# A nanobody against the helical face of a DUF5082 protein

The site on this DUF5082 family protein from Bacillaceae posed a mixed chemical problem. Its helices set aromatic rings and leucines beside glutamates, serines and an asparagine, so a binder had to cover greasy surface while accommodating polar groups.

Target sequence: MRPLSYYLSFLQSALAEKKEQLKRLKSCEAELDGLQNELNQNQKLAKDPELTSKTWKGTLSNQFEEVREALSFSYKHISHNQLNSVLTSIENKIEEIKAEIQSLESNIAAETARIEREKREEREERAE

Starting nanobody: QVQLVESGGGLVQAGGSLRLSCTASGYISGIIFMAWYRQAPGKERELVAAITTGGSTFYADSVKGRFTISRDNTKNTVSLQMDSLKPEDTAVYYCNAQQPDLSRGPLEDFWGQGTQVTVSS

Backbone model:
Amino acid sequence: MRPLSYYLSFLQSALAEKKEQLKRLKSCEAELDGLQNELNQNQKLAKDPELTSKTWKGTLSNQFEEVREALSFSYKHISHNQLNSVLTSIENKIEEIKAEIQSLESNIAAETARIEREKREEREERAE
Amino acid sequence: QVQLVESGGGLVQAGGSLRLSCTASGYISGIIFMAWYRQAPGKERELVAAITTGGSTFYADSVKGRFTISRDNTKNTVSLQMDSLKPEDTAVYYCNAQQPDLSRGPLEDFWGQGTQVTVSS
Repeated sequence: MRPLSYYLSFLQSALAEKKEQLKRLKSCEAELDGLQNELNQNQKLAKDPELTSKTWKGTLSNQFEEVREALSFSYKHISHNQLNSVLTSIENKIEEIKAEIQSLESNIAAETARIEREKREEREERAE
Repeated sequence: QVQLVESGGGLVQAGGSLRLSCTASGYISGIIFMAWYRQAPGKERELVAAITTGGSTFYADSVKGRFTISRDNTKNTVSLQMDSLKPEDTAVYYCNAQQPDLSRGPLEDFWGQGTQVTVSS
């Protein structure tokens, strides 16, 4: 006869591990969302102030605008292309862990019910 | 859907060592943990050791301190190092893996064909 608590205890440990992983991933996602917001703010700052040919000499204004455009493109690439890819991977992993948690909870409920059924059957056999 | 292949069984003298290995392949949606079970003739199949993806382990009392379970999550491989083997360890050893159902139902169980371990006195 299997000890009543060993498998159930293992399932509960696995559930606790998955719940901690989920918490850590959600925290990581929140930090990366914050970083993306900071990069988007800095992209806006890189576009300000707007320069016109009236405020600078033509050649110098063109060189400044080229640097500003390159900086704005770099922020957009990091913010939208690289960080979105990482965030999407994290979101997919979060959904996977949620599914694992649901399955573990179902198995814990089933094992708990099995243990209670076996205890009831043992009491009935002794009473006979 | 998931195939488990064991290796490493055989005949060994009491006090000796064996290392079992098991690799999962096929439709792997996310193995939660892997385990080793054993079944001696005339006895029920029993859990020997299990390990989660996070590295938490469980051992039956009869093997604690003698057996060590480990896994390589990148290869979906689990190993069982069996030291200080006793004749009572003689059994068919089965690899087990559990993963979520595609419909997010209860965990699905998958079993290997088993590998014979025989410990002679």

Every structure and binding effect described here came from computational prediction, not laboratory measurement. Numbering is sequential along each chain and follows no antibody scheme.

Initially, the nanobody's CDR1 bridged target Phe10 and Leu104, CDR2 lay along the stretch from target Tyr6 to Lys18, and CDR3 mainly followed the helix carrying target Glu100 and Asn107.

## CDR1 and CDR2 across the helices

Taken alone, T52S was predicted to bind more tightly than the starting design, and it became the running best. Binder Thr52 had contacted target Phe10 and Ala14 and hydrogen-bonded to Glu17; serine kept only Phe10. Meanwhile, binder Asp101 gained a backbone hydrogen bond to target Ser103, so removing the methyl group may have helped by letting the loops resettle.

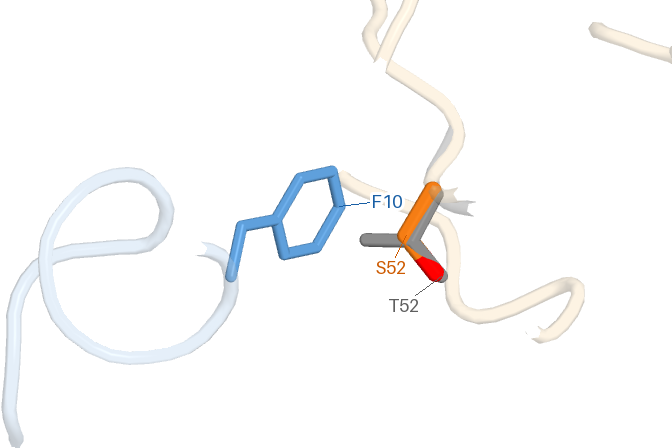
T52S beside target Phe10, with the old binder laid onto the new pose (old side chain gray, new orange, target blue). Only one of the repeated predictions is pictured each time, with dashes for its possible hydrogen bonds; the text counts only contacts that most of the models share.

The predicted outcome for I32L/F33I/P106R, compared with the running best, was a gain, and all three were carried forward. In a shifted pose, binder Leu32 lay against target Glu100 and Leu104, Ile33 kept target Phe10 but gave up Tyr7, and position 106 stayed peripheral. Binder Ser52 now reached target Ala14 and hydrogen-bonded to Glu17. No single substitution could be credited.

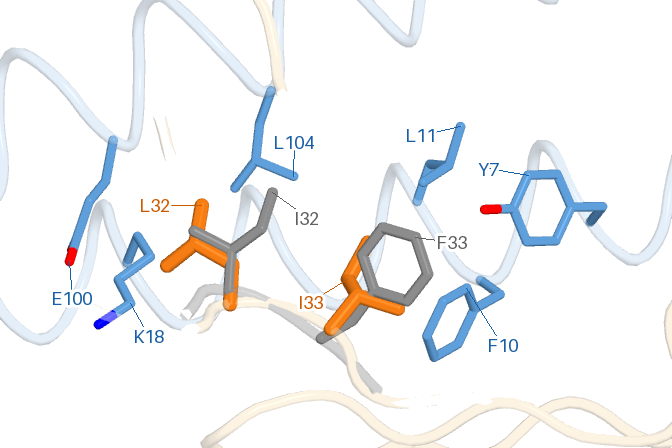
F33I and I32L near target Tyr7, Phe10, Glu100 and Leu104, with the old binder laid onto the new pose.

G54N, placed in the running best, seemed unfavorable to modelled binding and was dropped. Binder Gly54 had made a backbone hydrogen bond to target Glu17, whereas asparagine merely rested against it. Binder Ser52 and Ser56 lost their bonds to Glu17 too, suggesting that glycine shaped the turn around the carboxylate.

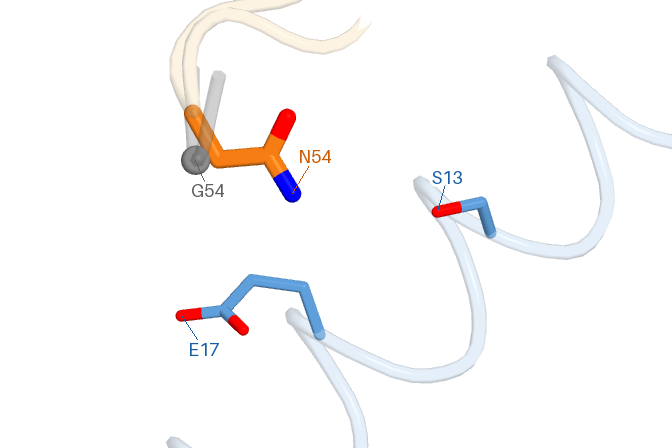
G54N beside target Ser13 and Glu17.

Against the running best, L32I roughly tied on predicted affinity, and leucine stayed. Both isomers contacted target Glu100 and Leu104, so the branch point apparently mattered little.

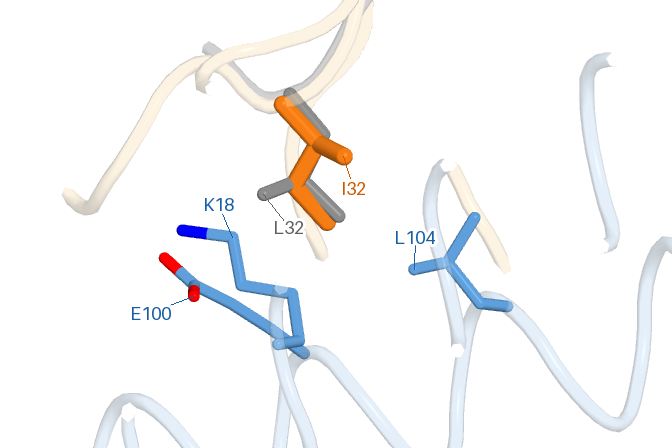
L32I near target Lys18, Glu100 and Leu104.

## The aromatic patch and target Asn107

With G55S/Q98T/R106K/L107R, computed binding got far worse, and the mutant was set aside. It could not be placed reliably on the target. Of the replaced residues, only binder Leu107 had made substantial contact, with target Ser103 and Asn107, making its replacement a plausible but unproven cause.

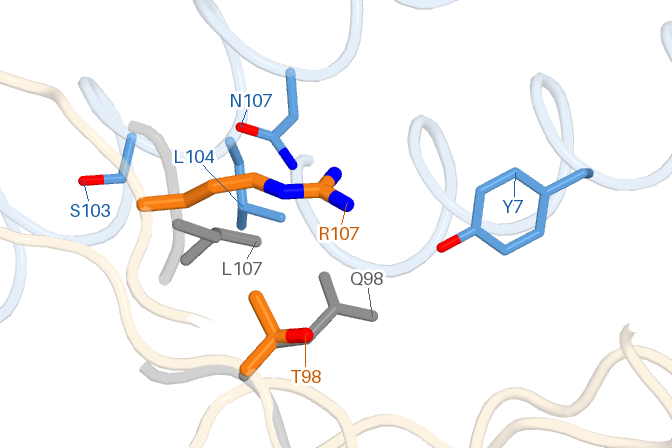
L107R and Q98T laid onto the earlier pose, near target Tyr7, Ser103, Leu104 and Asn107.

A50V/S56H/F58W was modelled as a far worse binder than the running best and was discarded. All three original residues had touched target Phe10, and binder Phe58 also met target Tyr6 and Tyr7. Enlarging them together may have crowded these rings, though no dependable pose emerged to show it.

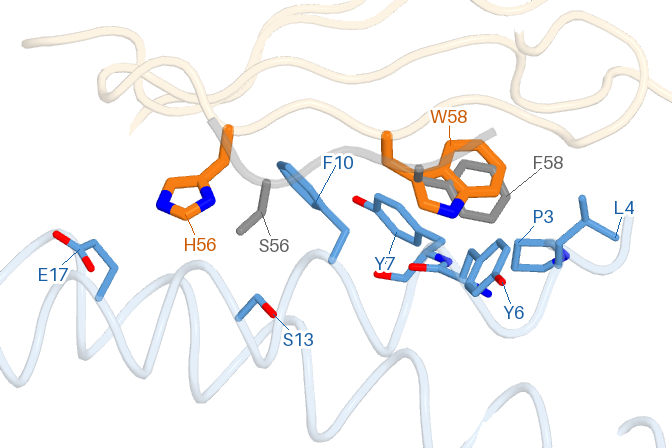
F58W and S56H near target Tyr6, Tyr7, Phe10 and Glu17.

Taken as a whole, L32G/S52G/F58L/L107V was expected to bind far less tightly than the running best and was not kept. Its placement was uncertain. Each substitution shrank a contacting side chain, probably stripping cover from target Phe10, Leu104 and Asn107 at once, and binder position 52 lost the hydroxyl available to target Glu17.

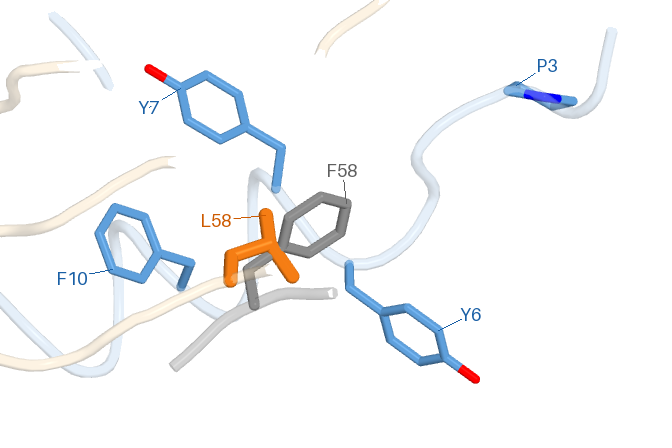
F58L near target Pro3, Tyr6, Tyr7 and Phe10.

The computed outcome for G30Y/I33Y/A50Y was a large loss against the running best, which stood. Binder Ile33 and Ala50 had both rested on target Phe10, while Gly30 only grazed target Glu100. The tyrosines may have been too bulky, but the complex was too uncertain to tell.

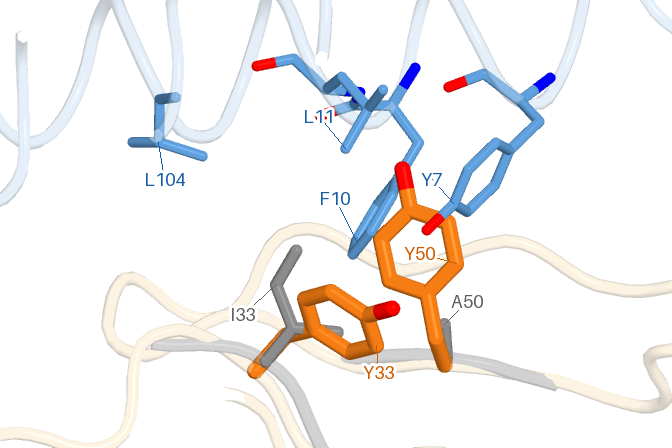
I33Y and A50Y laid onto the earlier pose, near target Tyr7, Phe10, Leu11 and Leu104.

I51L/S56L/R106H/L107I appeared strongly unfavorable to predicted binding and was rejected. Binder Leu56 spread over target Phe10, Ser13, Ala14 and Glu17, but the hydrogen bonds to Glu17 from binder positions 52, 54 and 56 disappeared. Binder Ile107 also lacked leucine's backbone bond to target Asn107. Covering a carboxylate while removing its partners probably cost more than new bonds elsewhere repaid.

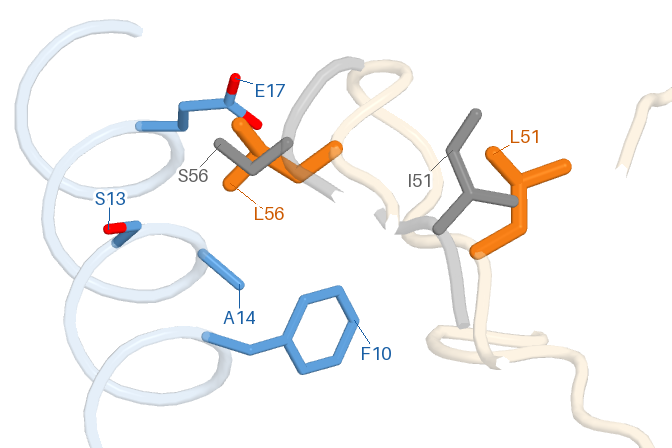
S56L and I51L near target Phe10, Ser13, Ala14 and Glu17.

## The helix carrying target Glu100, and the rim

Against the running best, G30N/Q98G/L102R/G105P won on predicted affinity and took its place. Where the glycines had only brushed the surface, binder Asn30 hydrogen-bonded to target Glu100 and binder Pro105 made a backbone hydrogen bond to target Ser106. Binder Arg106 settled against target Ser106 and Asn107, perhaps because proline stiffened the loop. Binder Gly98 and Arg102 made no lasting contact, and the individual contributions remained unresolved.

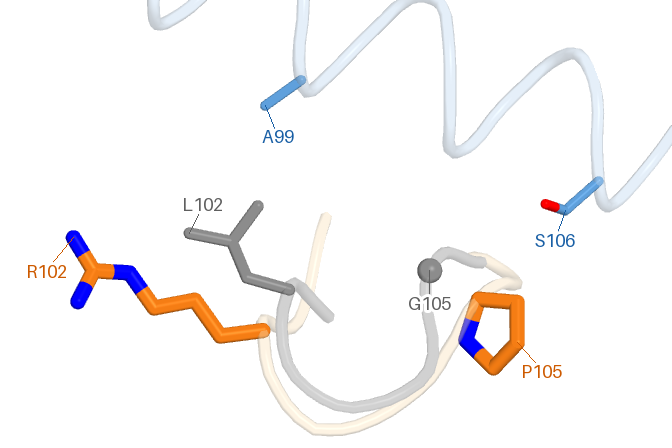
G105P and L102R near target Ala99 and Ser106.

When it came to Y59F, modelled binding stayed about where it was, and tyrosine was retained. Neither ring engaged the target consistently, which probably made the hydroxyl dispensable.

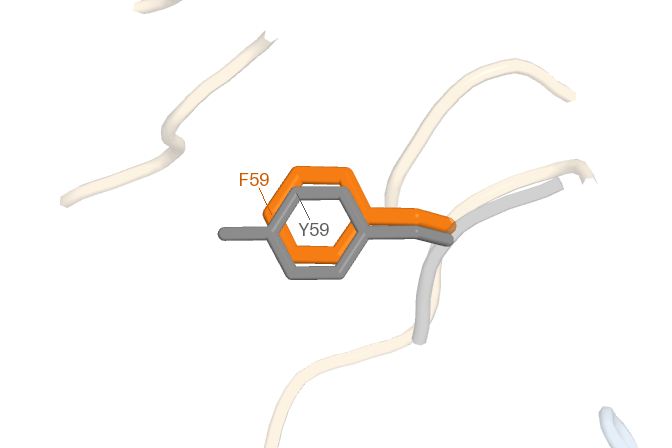
Y59F, with no target residue close enough to draw.

S29F/S56T/P100A was predicted to be a far worse binder than the running best and went no further. Binder Thr56 preserved serine's contacts with target Phe10 and Glu17, binder Ala100 still met target Glu100, and binder Phe29 newly reached target Glu96. The contacts did not explain the loss.

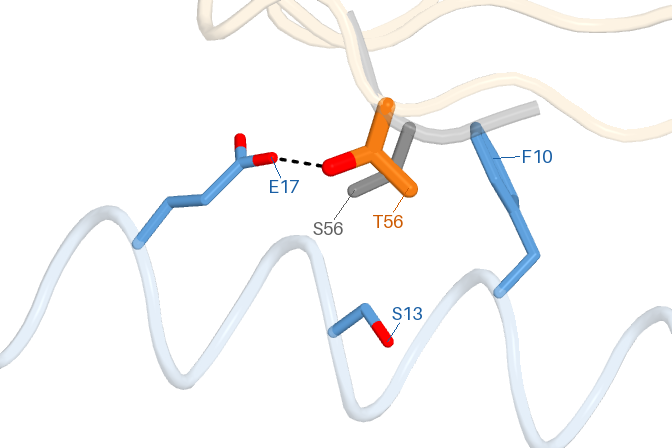
S56T beside target Phe10, Ser13 and Glu17.

Taken together, G55R/Y59L/R106Y/L107W was expected to bind less tightly than the running best and was not adopted. Binder Tyr106 kept arginine's contacts, while positions 55 and 59 remained marginal. Binder Trp107 added target Leu104 but lost the backbone hydrogen bond to Asn107, possibly a poor exchange.

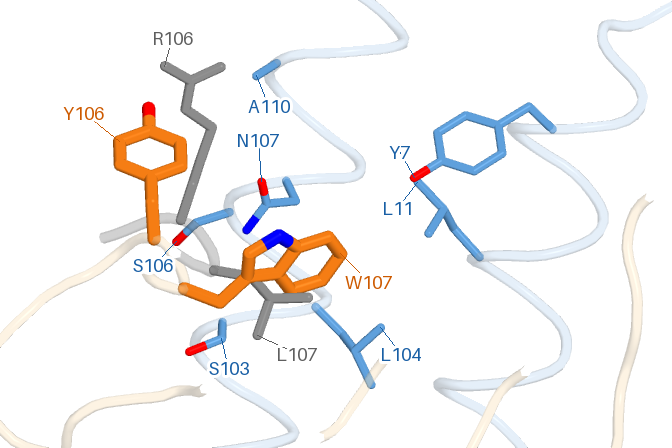
L107W and R106Y near target Ser103, Leu104, Ser106 and Asn107.

## The loops facing target Glu17 and Glu100

For N30G/G54Y/R106H, the predicted outcome was a large loss, leaving the running best unchanged. No trustworthy pose was found. Binder Asn30 had hydrogen-bonded to target Glu100, and binder Gly54 to target Glu17, so polar anchors on both helices may have been disturbed.

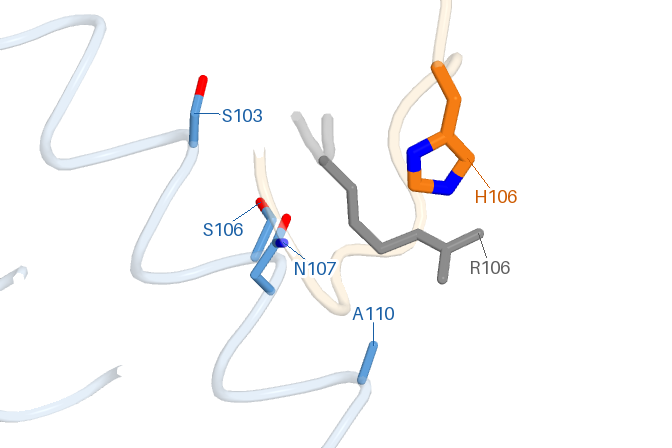
R106H laid onto the earlier pose, near target Ser103, Ser106, Asn107 and Ala110.

L32Y/G54N/L107S, placed in the running best, seemed highly unfavorable to computed binding and was dropped. Its position on the target was unresolved. G54N had already been unfavorable alone, and replacing the binder leucines that covered target Leu104 and Asn107 plausibly added to the damage.

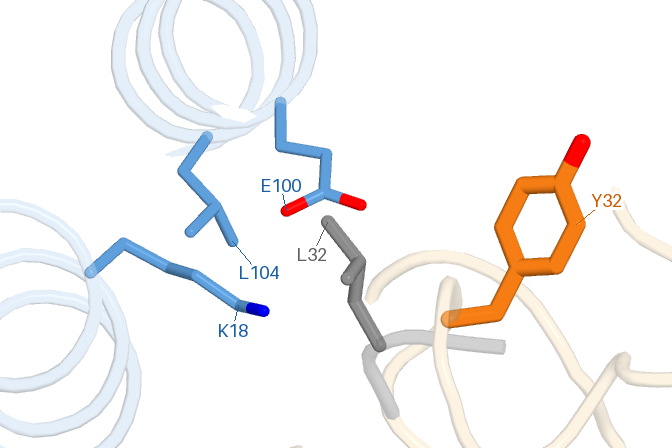
L32Y laid onto the earlier pose, near target Lys18, Glu100 and Leu104.

Against the running best, L32E/T57P/P105S lost heavily on predicted affinity and was discarded. Without a reliable pose, the cause could only be inferred. Glutamate replacing binder Leu32 would face the like charge of target Glu100 and the nonpolar Leu104, while the proline changes could have reshaped CDR2 and CDR3.

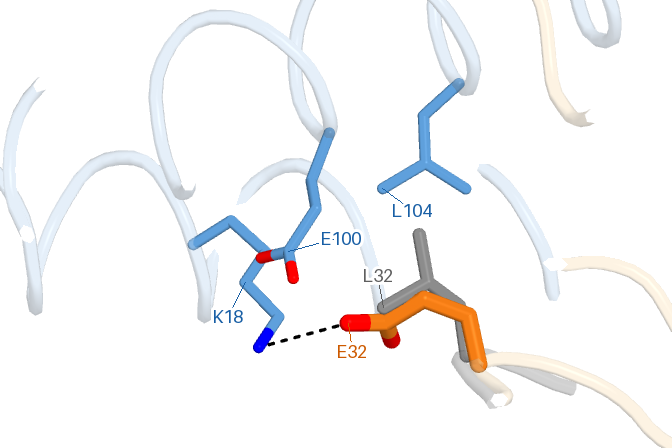
L32E near target Lys18, Glu100 and Leu104.

With N30G/I33Y/S56G/R106P, modelled binding got far worse, and the running best stood. The mutant found no convincing placement. It lacked the side chains at binder positions 30 and 56 that had bonded to target Glu100 and Glu17, and tyrosine may again have crowded target Phe10.

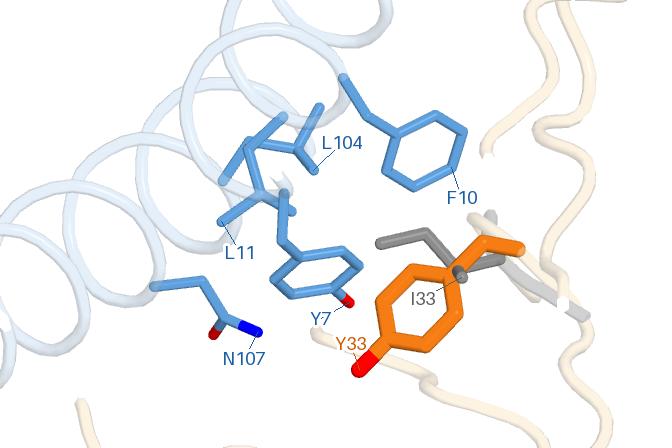
I33Y laid onto the earlier pose, near target Tyr7, Phe10, Leu11 and Leu104.

S52T/S56T/S103L was computed to be a far worse binder than the running best and was rejected. Binder Ser103 had made no persistent contact, whereas binder Ser52 and Ser56 both met target Phe10 and Glu17. Added methyl groups may have fitted poorly there, consistent with the earlier threonine comparisons, but the pose was too uncertain to confirm this.

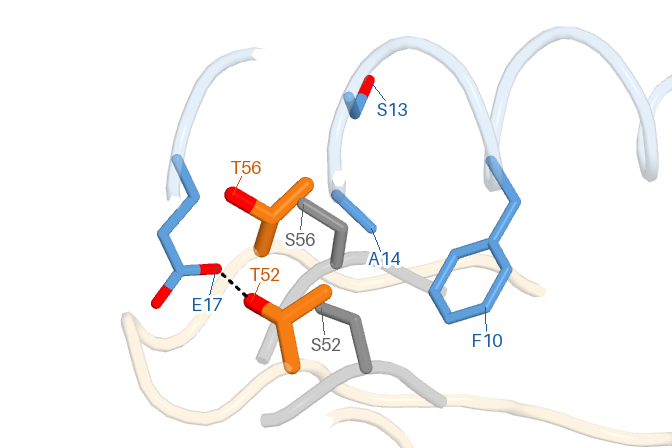
S52T and S56T near target Phe10, Ser13, Ala14 and Glu17.

## The whole interface

The best design overall carried G30N/I32L/F33I/T52S/Q98G/L102R/G105P/P106R. It was predicted to bind far better than the start, with moderate confidence in its modelled interface.

Final nanobody: QVQLVESGGGLVQAGGSLRLSCTASGYISNILIMAWYRQAPGKERELVAAISTGGSTFYADSVKGRFTISRDNTKNTVSLQMDSLKPEDTAVYYCNAGQPDRSRPRLEDFWGQGTQVTVSS

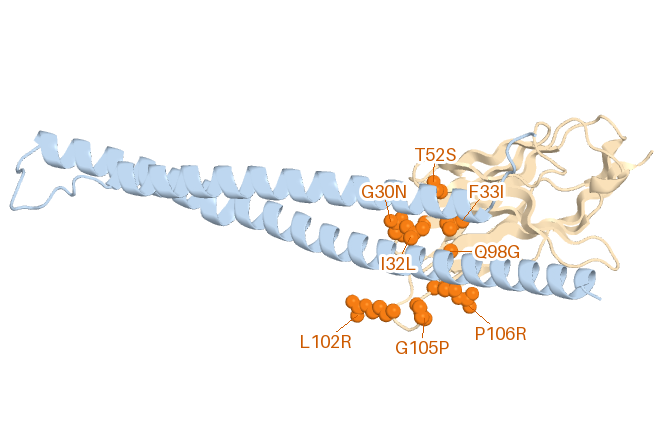
The final complex, with the target pale blue, the binder pale orange and side chains that differ from the start as orange spheres.

The predictions favored a compact, polar CDR2 turn, with binder Ser52, Gly54 and Ser56 all hydrogen-bonding to target Glu17. Single substitutions supported the choices at 52 and 54, while most other preferences rested on combined changes. Over target Tyr6, Tyr7 and Phe10, the favored cover was nonpolar: binder Ile33, Leu47, a small Ala50 and an aromatic Phe58.

On the other helix, the predictions favored leucine or isoleucine at binder position 32 against target Leu104, with binder Asn30 bonding to target Glu100 and binder Pro100 resting against it. Binder Pro105, Arg106 and Leu107 followed target Ser103, Ser106 and Asn107, held partly by backbone hydrogen bonds. They disfavored mutants that added bulk around target Phe10, removed partners of target Glu17, put an acid beside target Glu100 or replaced binder Leu107.